The target is a bacterial response regulatory domain-containing protein.

Target sequence: MIESRPGPWRIYLVDDRPSNMGFIRDALLTNGHELQTFVDGPTALRSIQQRPPDFVLLDLEMPGMSGMEVLRKIRETDRLSDVIVVVLSAHPKREVEDESRKAGANEVLGKPMPLRLLRKVLLELKLQQ

Starting minibinder sequence: MSVLEELAEKLVKKHPDFKLLDTKQDGNYYYVFLQYKKDKSLQVLVIYEDKDGNPELEMIIEYDEPISPEEAFKNAQKIVEEELLQ

Predicted structure:
Amino acid sequence: MIESRPGPWRIYLVDDRPSNMGFIRDALLTNGHELQTFVDGPTALRSIQQRPPDFVLLDLEMPGMSGMEVLRKIRETDRLSDVIVVVLSAHPKREVEDESRKAGANEVLGKPMPLRLLRKVLLELKLQQ
Amino acid sequence: MSVLEELAEKLVKKHPDFKLLDTKQDGNYYYVFLQYKKDKSLQVLVIYEDKDGNPELEMIIEYDEPISPEEAFKNAQKIVEEELLQ
Repeated sequence: MIESRPGPWRIYLVDDRPSNMGFIRDALLTNGHELQTFVDGPTALRSIQQRPPDFVLLDLEMPGMSGMEVLRKIRETDRLSDVIVVVLSAHPKREVEDESRKAGANEVLGKPMPLRLLRKVLLELKLQQ
Repeated sequence: MSVLEELAEKLVKKHPDFKLLDTKQDGNYYYVFLQYKKDKSLQVLVIYEDKDGNPELEMIIEYDEPISPEEAFKNAQKIVEEELLQ
């Protein structure tokens, strides 16, 4: 029997720009999901390792520890293998998409992203588990 | 006060770091122009009214460089056309 989990999901958003996180959080909380936000890679990784979420929405372009480094550290950790990572990029080019998928991203979305597309992608990725 | 203005005021009340600059409508899409108080950067929230009349946040467009609300509106309309209407 294949179990589908429509939610509520635990979602971590990792993005160094706090200005838009509140709006995204409010939009996702309407569906009953638990959303937690992080402005840097090291803090996000500690929380991911402490209590793995269902999804990580990961901005690549952060000062200090890059999103790509966060992705690699998640994928190097066997007990985090079920964490779904969606990479967010302002300028998604084939090279960025290819590199992200090689590093183990489950999907890559360009910013600004339609939130209906995000919700659809999260559901599809969860159903594929 | 219009429905769009009421929606915009609710958003600003929840997010006190932002100042409401303007609101625009183009069909079923509502555009809420917000200024982040800390650095004065502009954000445009694109809100879609679904077939049942419920407003939903569809997209957030951030502008890193100075831009007038009028130029931002034209840019946001182009983005909506490219990403949502195709």

All structures described here were predicted, and every effect on binding came from a calculation on the modelled interface, not from an experiment.

The first variant, L84E in the binder's second helix, was favored by the calculation. Leucine had rested against target P114, whereas glutamate found no lasting partner. The benefit may have been indirect, since new contacts appeared elsewhere: binder L11 with target F23, binder Y48 with target R116, and binder L57 with target A27. This variant became the parent, the design on which further substitutions were made.

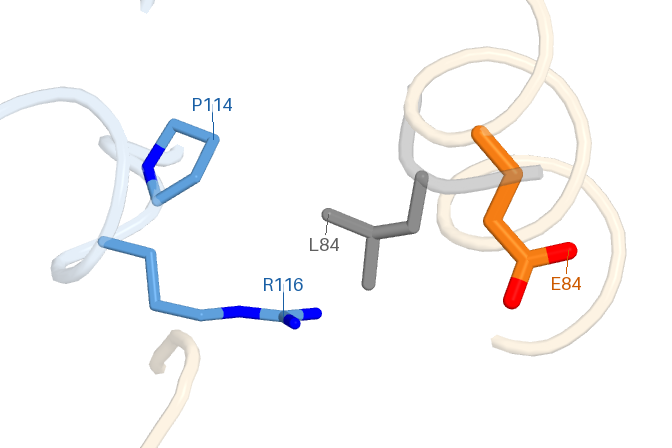
L84E near target P114 and R116, with the old side chain in gray, the new one in orange and target residues in blue. The close-ups each come from a single predicted structure, whose polar contacts are dashed; the text counts only contacts that most of the models share.

Combining L45F, Y48D and M59Q gave a strongly disfavored variant. In the parent, these strand residues had lain against target F23, R116 and the P112/P114 pair, respectively. No reliable complex was predicted, so the loss could not be traced to any one substitution.

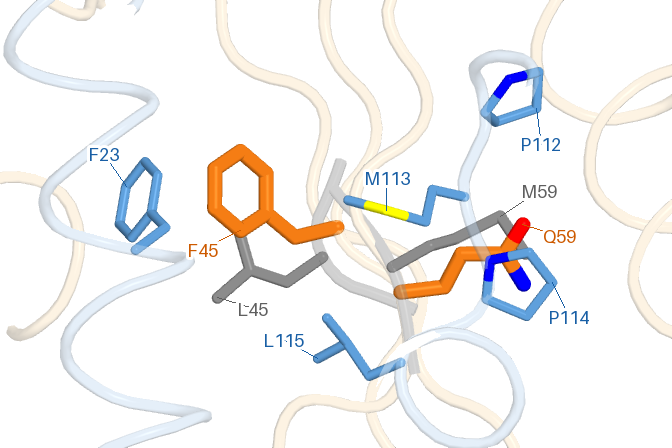
M59Q and L45F, with target F23 and P112 through L115.

The calculation favored the next set, I60V, E62K and E83K. In the binder's fourth strand, isoleucine 60 had contacted target N20, F23 and I24, while the smaller valine only grazed the surface. K62 kept a hydrogen bond to target N20 and added one to S19, despite lying near the like-charged R17. In the second helix, K83 stayed against target P114 and added a hydrogen bond to the P112 backbone, and binder I79 also reached P112. Their separate contributions were unknown, and all three substitutions entered the parent.

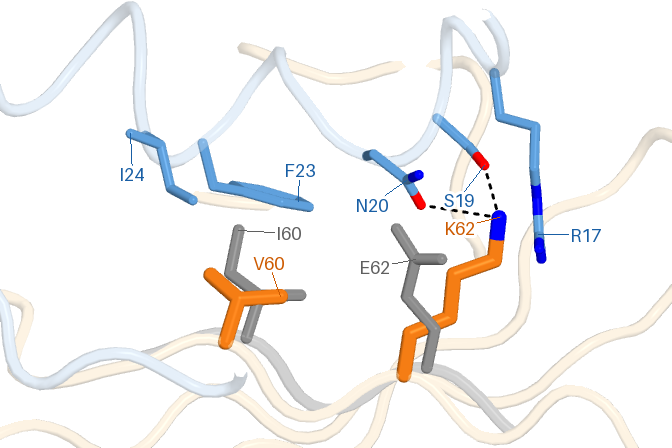
E62K and I60V, with target R17, S19, N20, F23 and I24.

K62P was neither favored nor disfavored, and the parent was kept. Proline touched target N20 but gave up the lysine's hydrogen bonds to S19 and N20. Either those bonds were worth little, or relief from the repulsion with target R17 offset their loss.

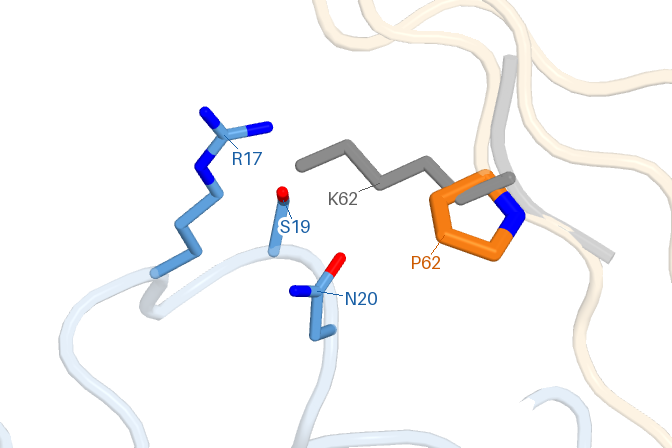
K62P beside target R17, S19 and N20.

The loop substitution D64S also left the prediction about where it was, and was not adopted. Aspartate had formed a salt bridge with target R17, and serine made no stable contact. The bridge thus seemed dispensable, as ion pairs often are when water competes for both charges.

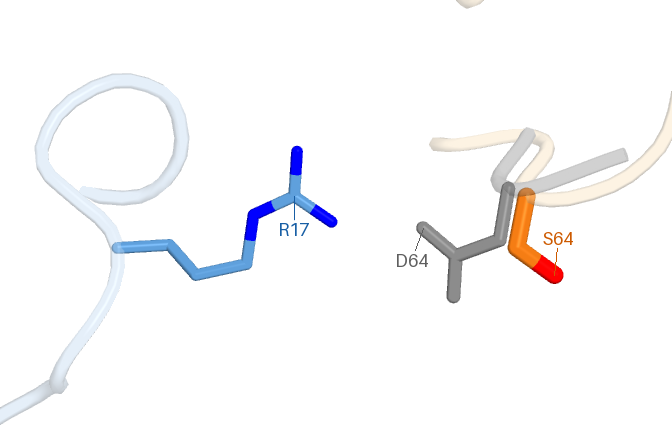
D64S near target R17.

With K83H, the calculation showed no real preference, so lysine stayed. Histidine lost the hydrogen bond to the backbone of target P112 but still lay against P114, suggesting that the bond was not essential.

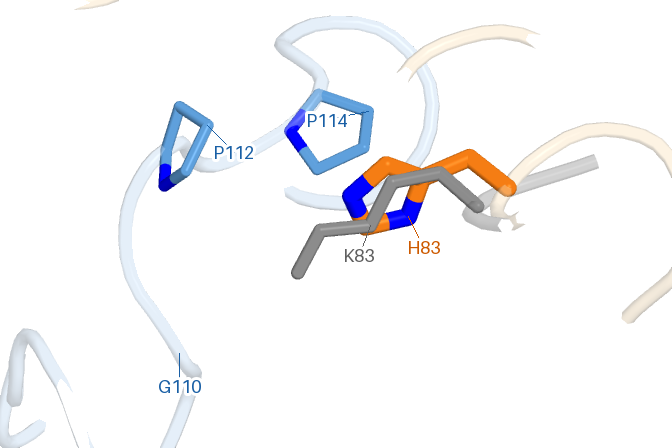
K83H, with target G110, P112 and P114.

Together, F18N, E58I and K62N were effectively neutral and were set aside. In the binder's first strand, N18 touched target F23 as phenylalanine had, while N62 touched target N20 without the lysine's hydrogen bonds. I58 lost the glutamate's salt bridge to target R116 but preserved the backbone hydrogen bond with L115, which needs no particular side chain. A new salt bridge from binder E56 to target R119 may have helped balance the losses.

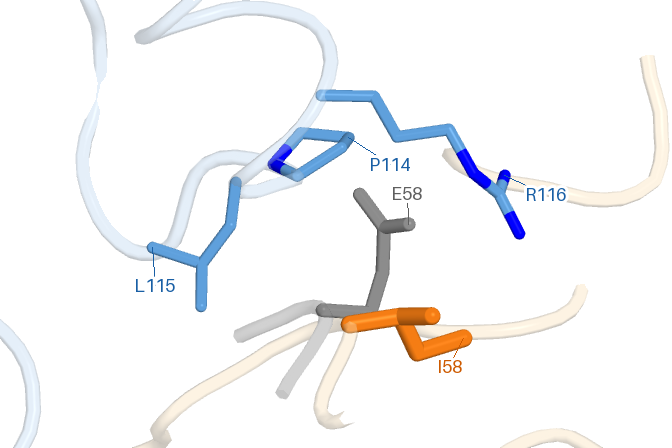
E58I beside target P114, L115 and R116.

The substitutions L57Y, V60Y and K62Y, all in the fourth strand, were heavily disfavored. Y57 left target F23 for D26, Y60 lay against target N20 and I24, and Y62 reached target R17 and K111. Binder Y29 and Y48 both lost contact with target R116. The bulky rings may have disturbed the strand's fit, although none could be singled out from this variant.

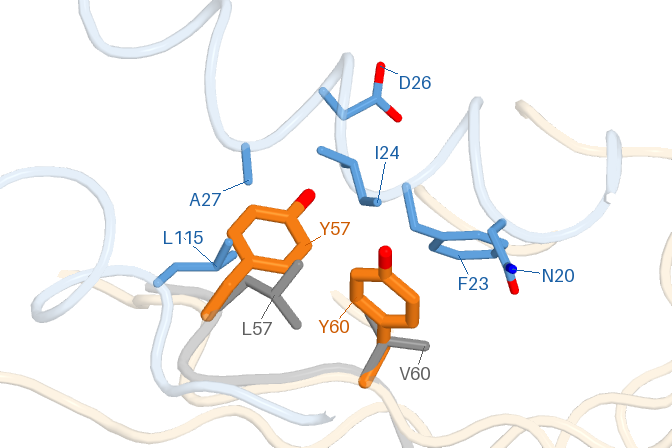
L57Y and V60Y, with target N20, F23, I24, D26, A27 and L115.

Reversing a charge with D64K made no appreciable difference to the calculation, and the parent stood. The salt bridge to target R17 disappeared, and lysine settled on no other partner. As with serine, the loop appeared to manage without this interaction.

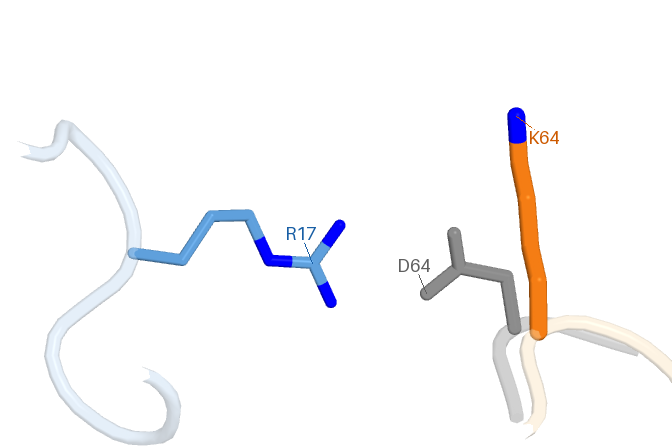
D64K near target R17.

A variant bearing K62T, K83Y and E84L came out level with the parent and was not retained. T62 still hydrogen-bonded to target N20, and Y83 covered target P114 without bonding to the P112 backbone. L84, like the glutamate it replaced, had no consistent contact. Restoring leucine therefore did not restore its original packing on target P114.

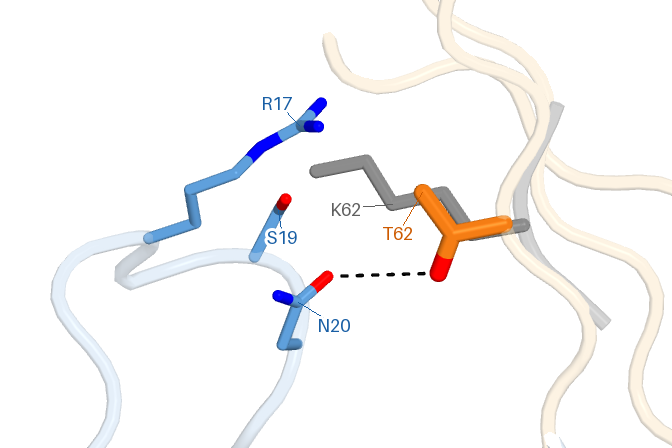
K62T, with target R17, S19 and N20.

F18V, Y29Q and M59D were strongly disfavored as a group. V18 remained against target F23, but Q29, in the second strand, lost the tyrosine's hydrogen bond to target R116. D59 abandoned target P112 and bonded to the backbone of L115 and R116 as the binder shifted on the target. A short, charged side chain was plausibly a poor replacement for methionine against nonpolar proline rings, though its effect was not isolated.

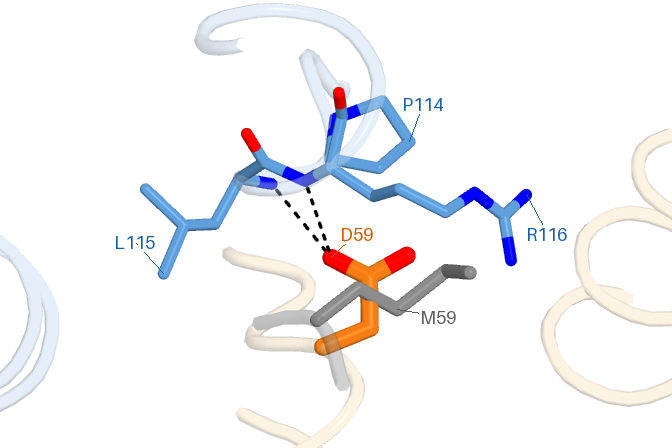
M59D, with target P114, L115 and R116 and the parent binder superposed on the variant's pose.

For L34H, Y48N and D64R, the result was again sharply unfavorable. H34 kept the contact with target F23 but brought a polar ring to a hydrophobic site. N48 no longer reached target R116, and R64 exchanged a salt bridge for positive charge near target R17 and K111. Each was a possible liability, although lysine had been tolerated at binder position 64.

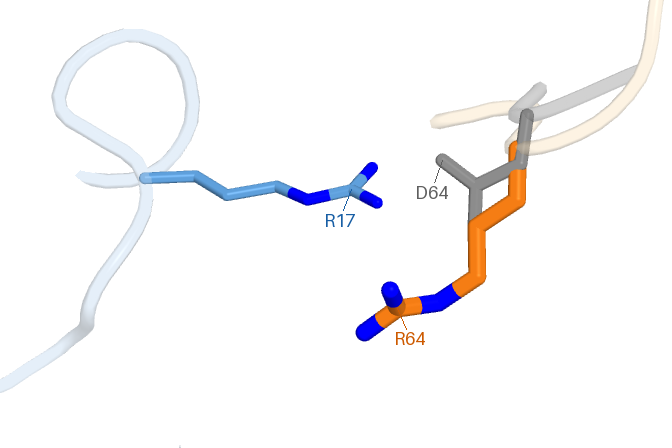
D64R near target R17.

On its own, K62Y left the calculation indifferent, and lysine was kept. Tyrosine lay against target R17 and N20 and hydrogen-bonded to R17, in place of the lysine's bonds to S19 and N20. This tolerance suggested that the earlier triple-tyrosine variant had suffered from L57Y, V60Y or the combination.

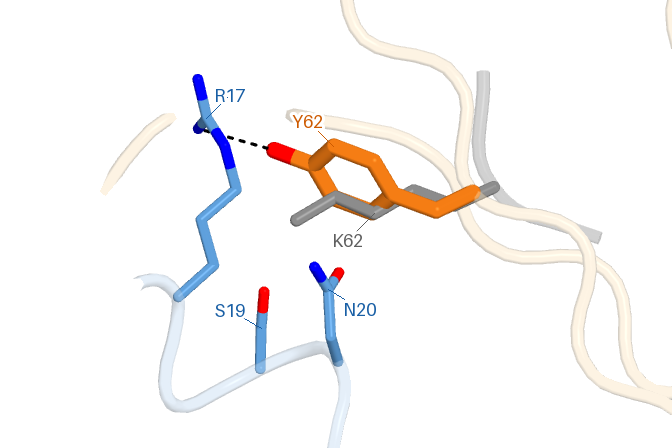
K62Y beside target R17, S19 and N20.

The calculation strongly disfavored E58R with I61A and K83A, and yielded no dependable binding geometry. In the parent, E58 had paired with target R116, I61 had covered target P112, and K83 had contacted both P112 and P114. Charge repulsion and thinner packing over the prolines were reasonable explanations, but no trustworthy structure was available to check them.

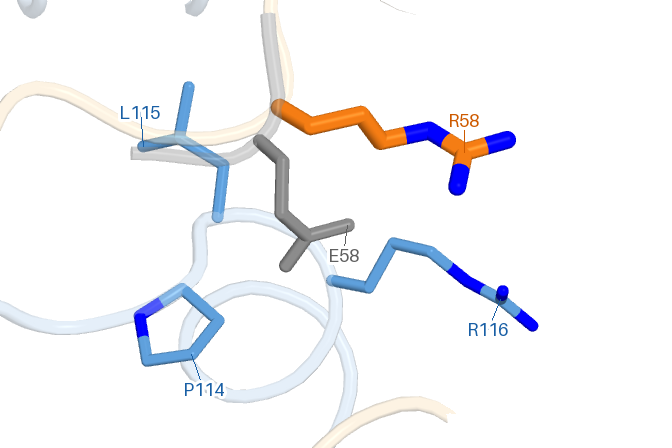
E58R, with target P114, L115 and R116.

Introducing Y48H, M59V and I79M produced a disfavored variant. H48 hydrogen-bonded to target R116, against which tyrosine had packed. V59 retained target P112 and P114 and added M113, while M79 remained on P112. Binder Y29 lost its bond to target R116 and binder E58 its contact with P114, but these modest changes did not clearly explain the decline.

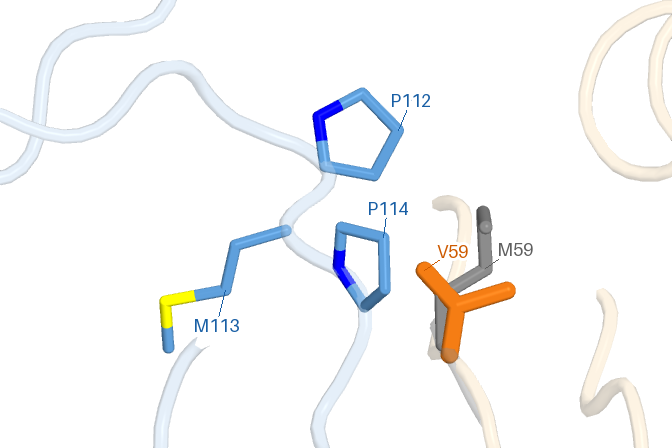
M59V against target P112, M113 and P114.

The combination of K14M, I61K and D64W was heavily disfavored, with no credible complex predicted. K14, in the first helix, had only brushed target D26, and the bridge from D64 to target R17 had already appeared expendable. Suspicion thus fell on replacing the nonpolar I61 with a charge beside target P112, although the large tryptophan could also have interfered.

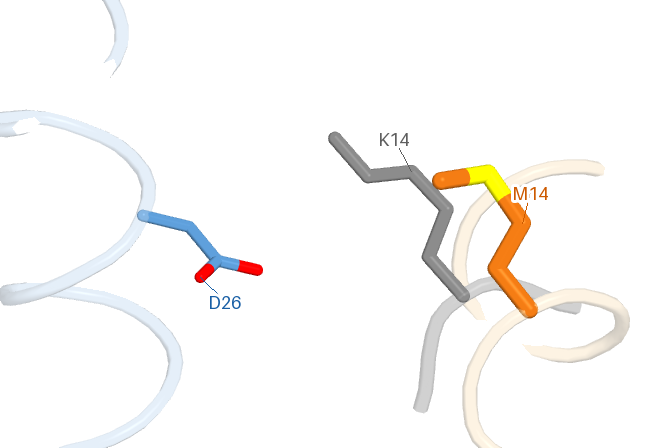
K14M near target D26, with the variant superposed on the parent's pose.

P55A, E58A and D64S were together favored by the calculation and were carried forward. Position 55, in the fourth strand, had no persistent target contact as either proline or alanine. A58 kept the backbone hydrogen bond with target L115 but lost the salt bridge to R116, and S64 lost the bridge to target R17. New bridges joined binder E84 to target R116 and binder E56 to target R119. Because D64S alone had been neutral, the gain probably involved one or both alanines, perhaps by letting the strand and its neighboring charges settle differently.

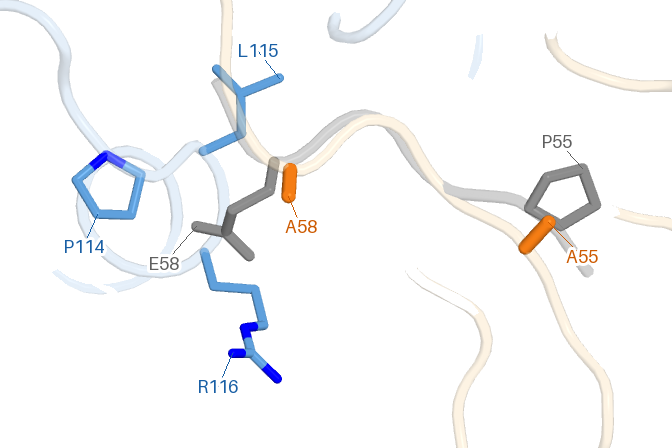
E58A and P55A, with target P114, L115 and R116.

In this new parent, V60L was strongly disfavored. Leucine pressed against target F23 and I24, which valine had only grazed, but the adjacent binder M59 lost its contact with target P112. Size alone was an unlikely cause, since the equally large isoleucine had occupied this position at the start. Valine and isoleucine both branch at the β-carbon, a shape that suits strands and may have fitted this site better.

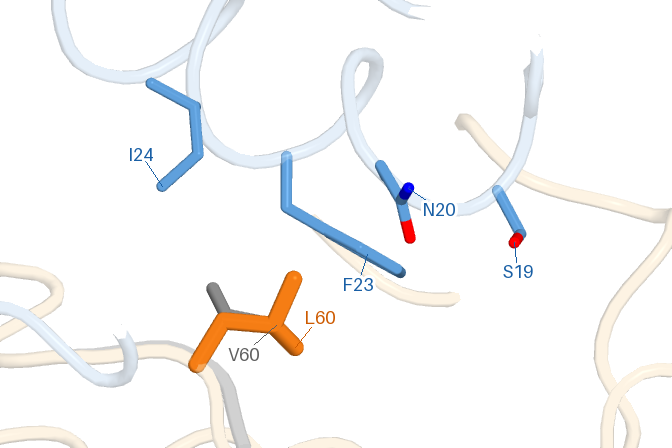
V60L, with target S19, N20, F23 and I24.

The best design was therefore the parent carrying P55A, E58A, I60V, E62K, D64S, E83K and L84E. The calculation favored it by a wide margin over the starting design and predicted its interface with confidence.

Final sequence: MSVLEELAEKLVKKHPDFKLLDTKQDGNYYYVFLQYKKDKSLQVLVIYEDKDGNAELAMVIKYSEPISPEEAFKNAQKIVEEKELQ

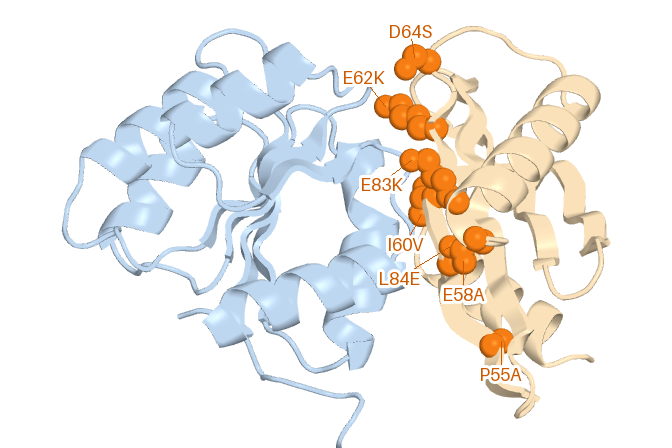
The final complex, with the target in pale blue, the binder in pale orange and side chains that differ from the start as orange spheres.

Overall, the predictions favored a binder that covered two nonpolar patches. Target F23 was surrounded by binder L11, H15, F18, L34, L45 and L57, while target P112 and P114 were covered by binder M59, I61, I79 and the long side chain of K83. Between the patches, binder position 58 made a backbone hydrogen bond to target L115, for which alanine sufficed, and position 60 appeared to need a β-branched residue such as valine.

Polar residues completed the modelled interface, with binder E56 and E84 pairing with target R119 and R116, H15 bonding to target D26, and Q43 to the backbone of target S19. Binder positions 62 and 64, near target R17, tolerated varied chemistry. The predictions argued against leucine at binder position 60. Less directly, since the evidence came from combined substitutions, they argued against bulky rings at 57 and 60, polar or shortened side chains at 59 and 61, and a positive charge at 58 facing target R116.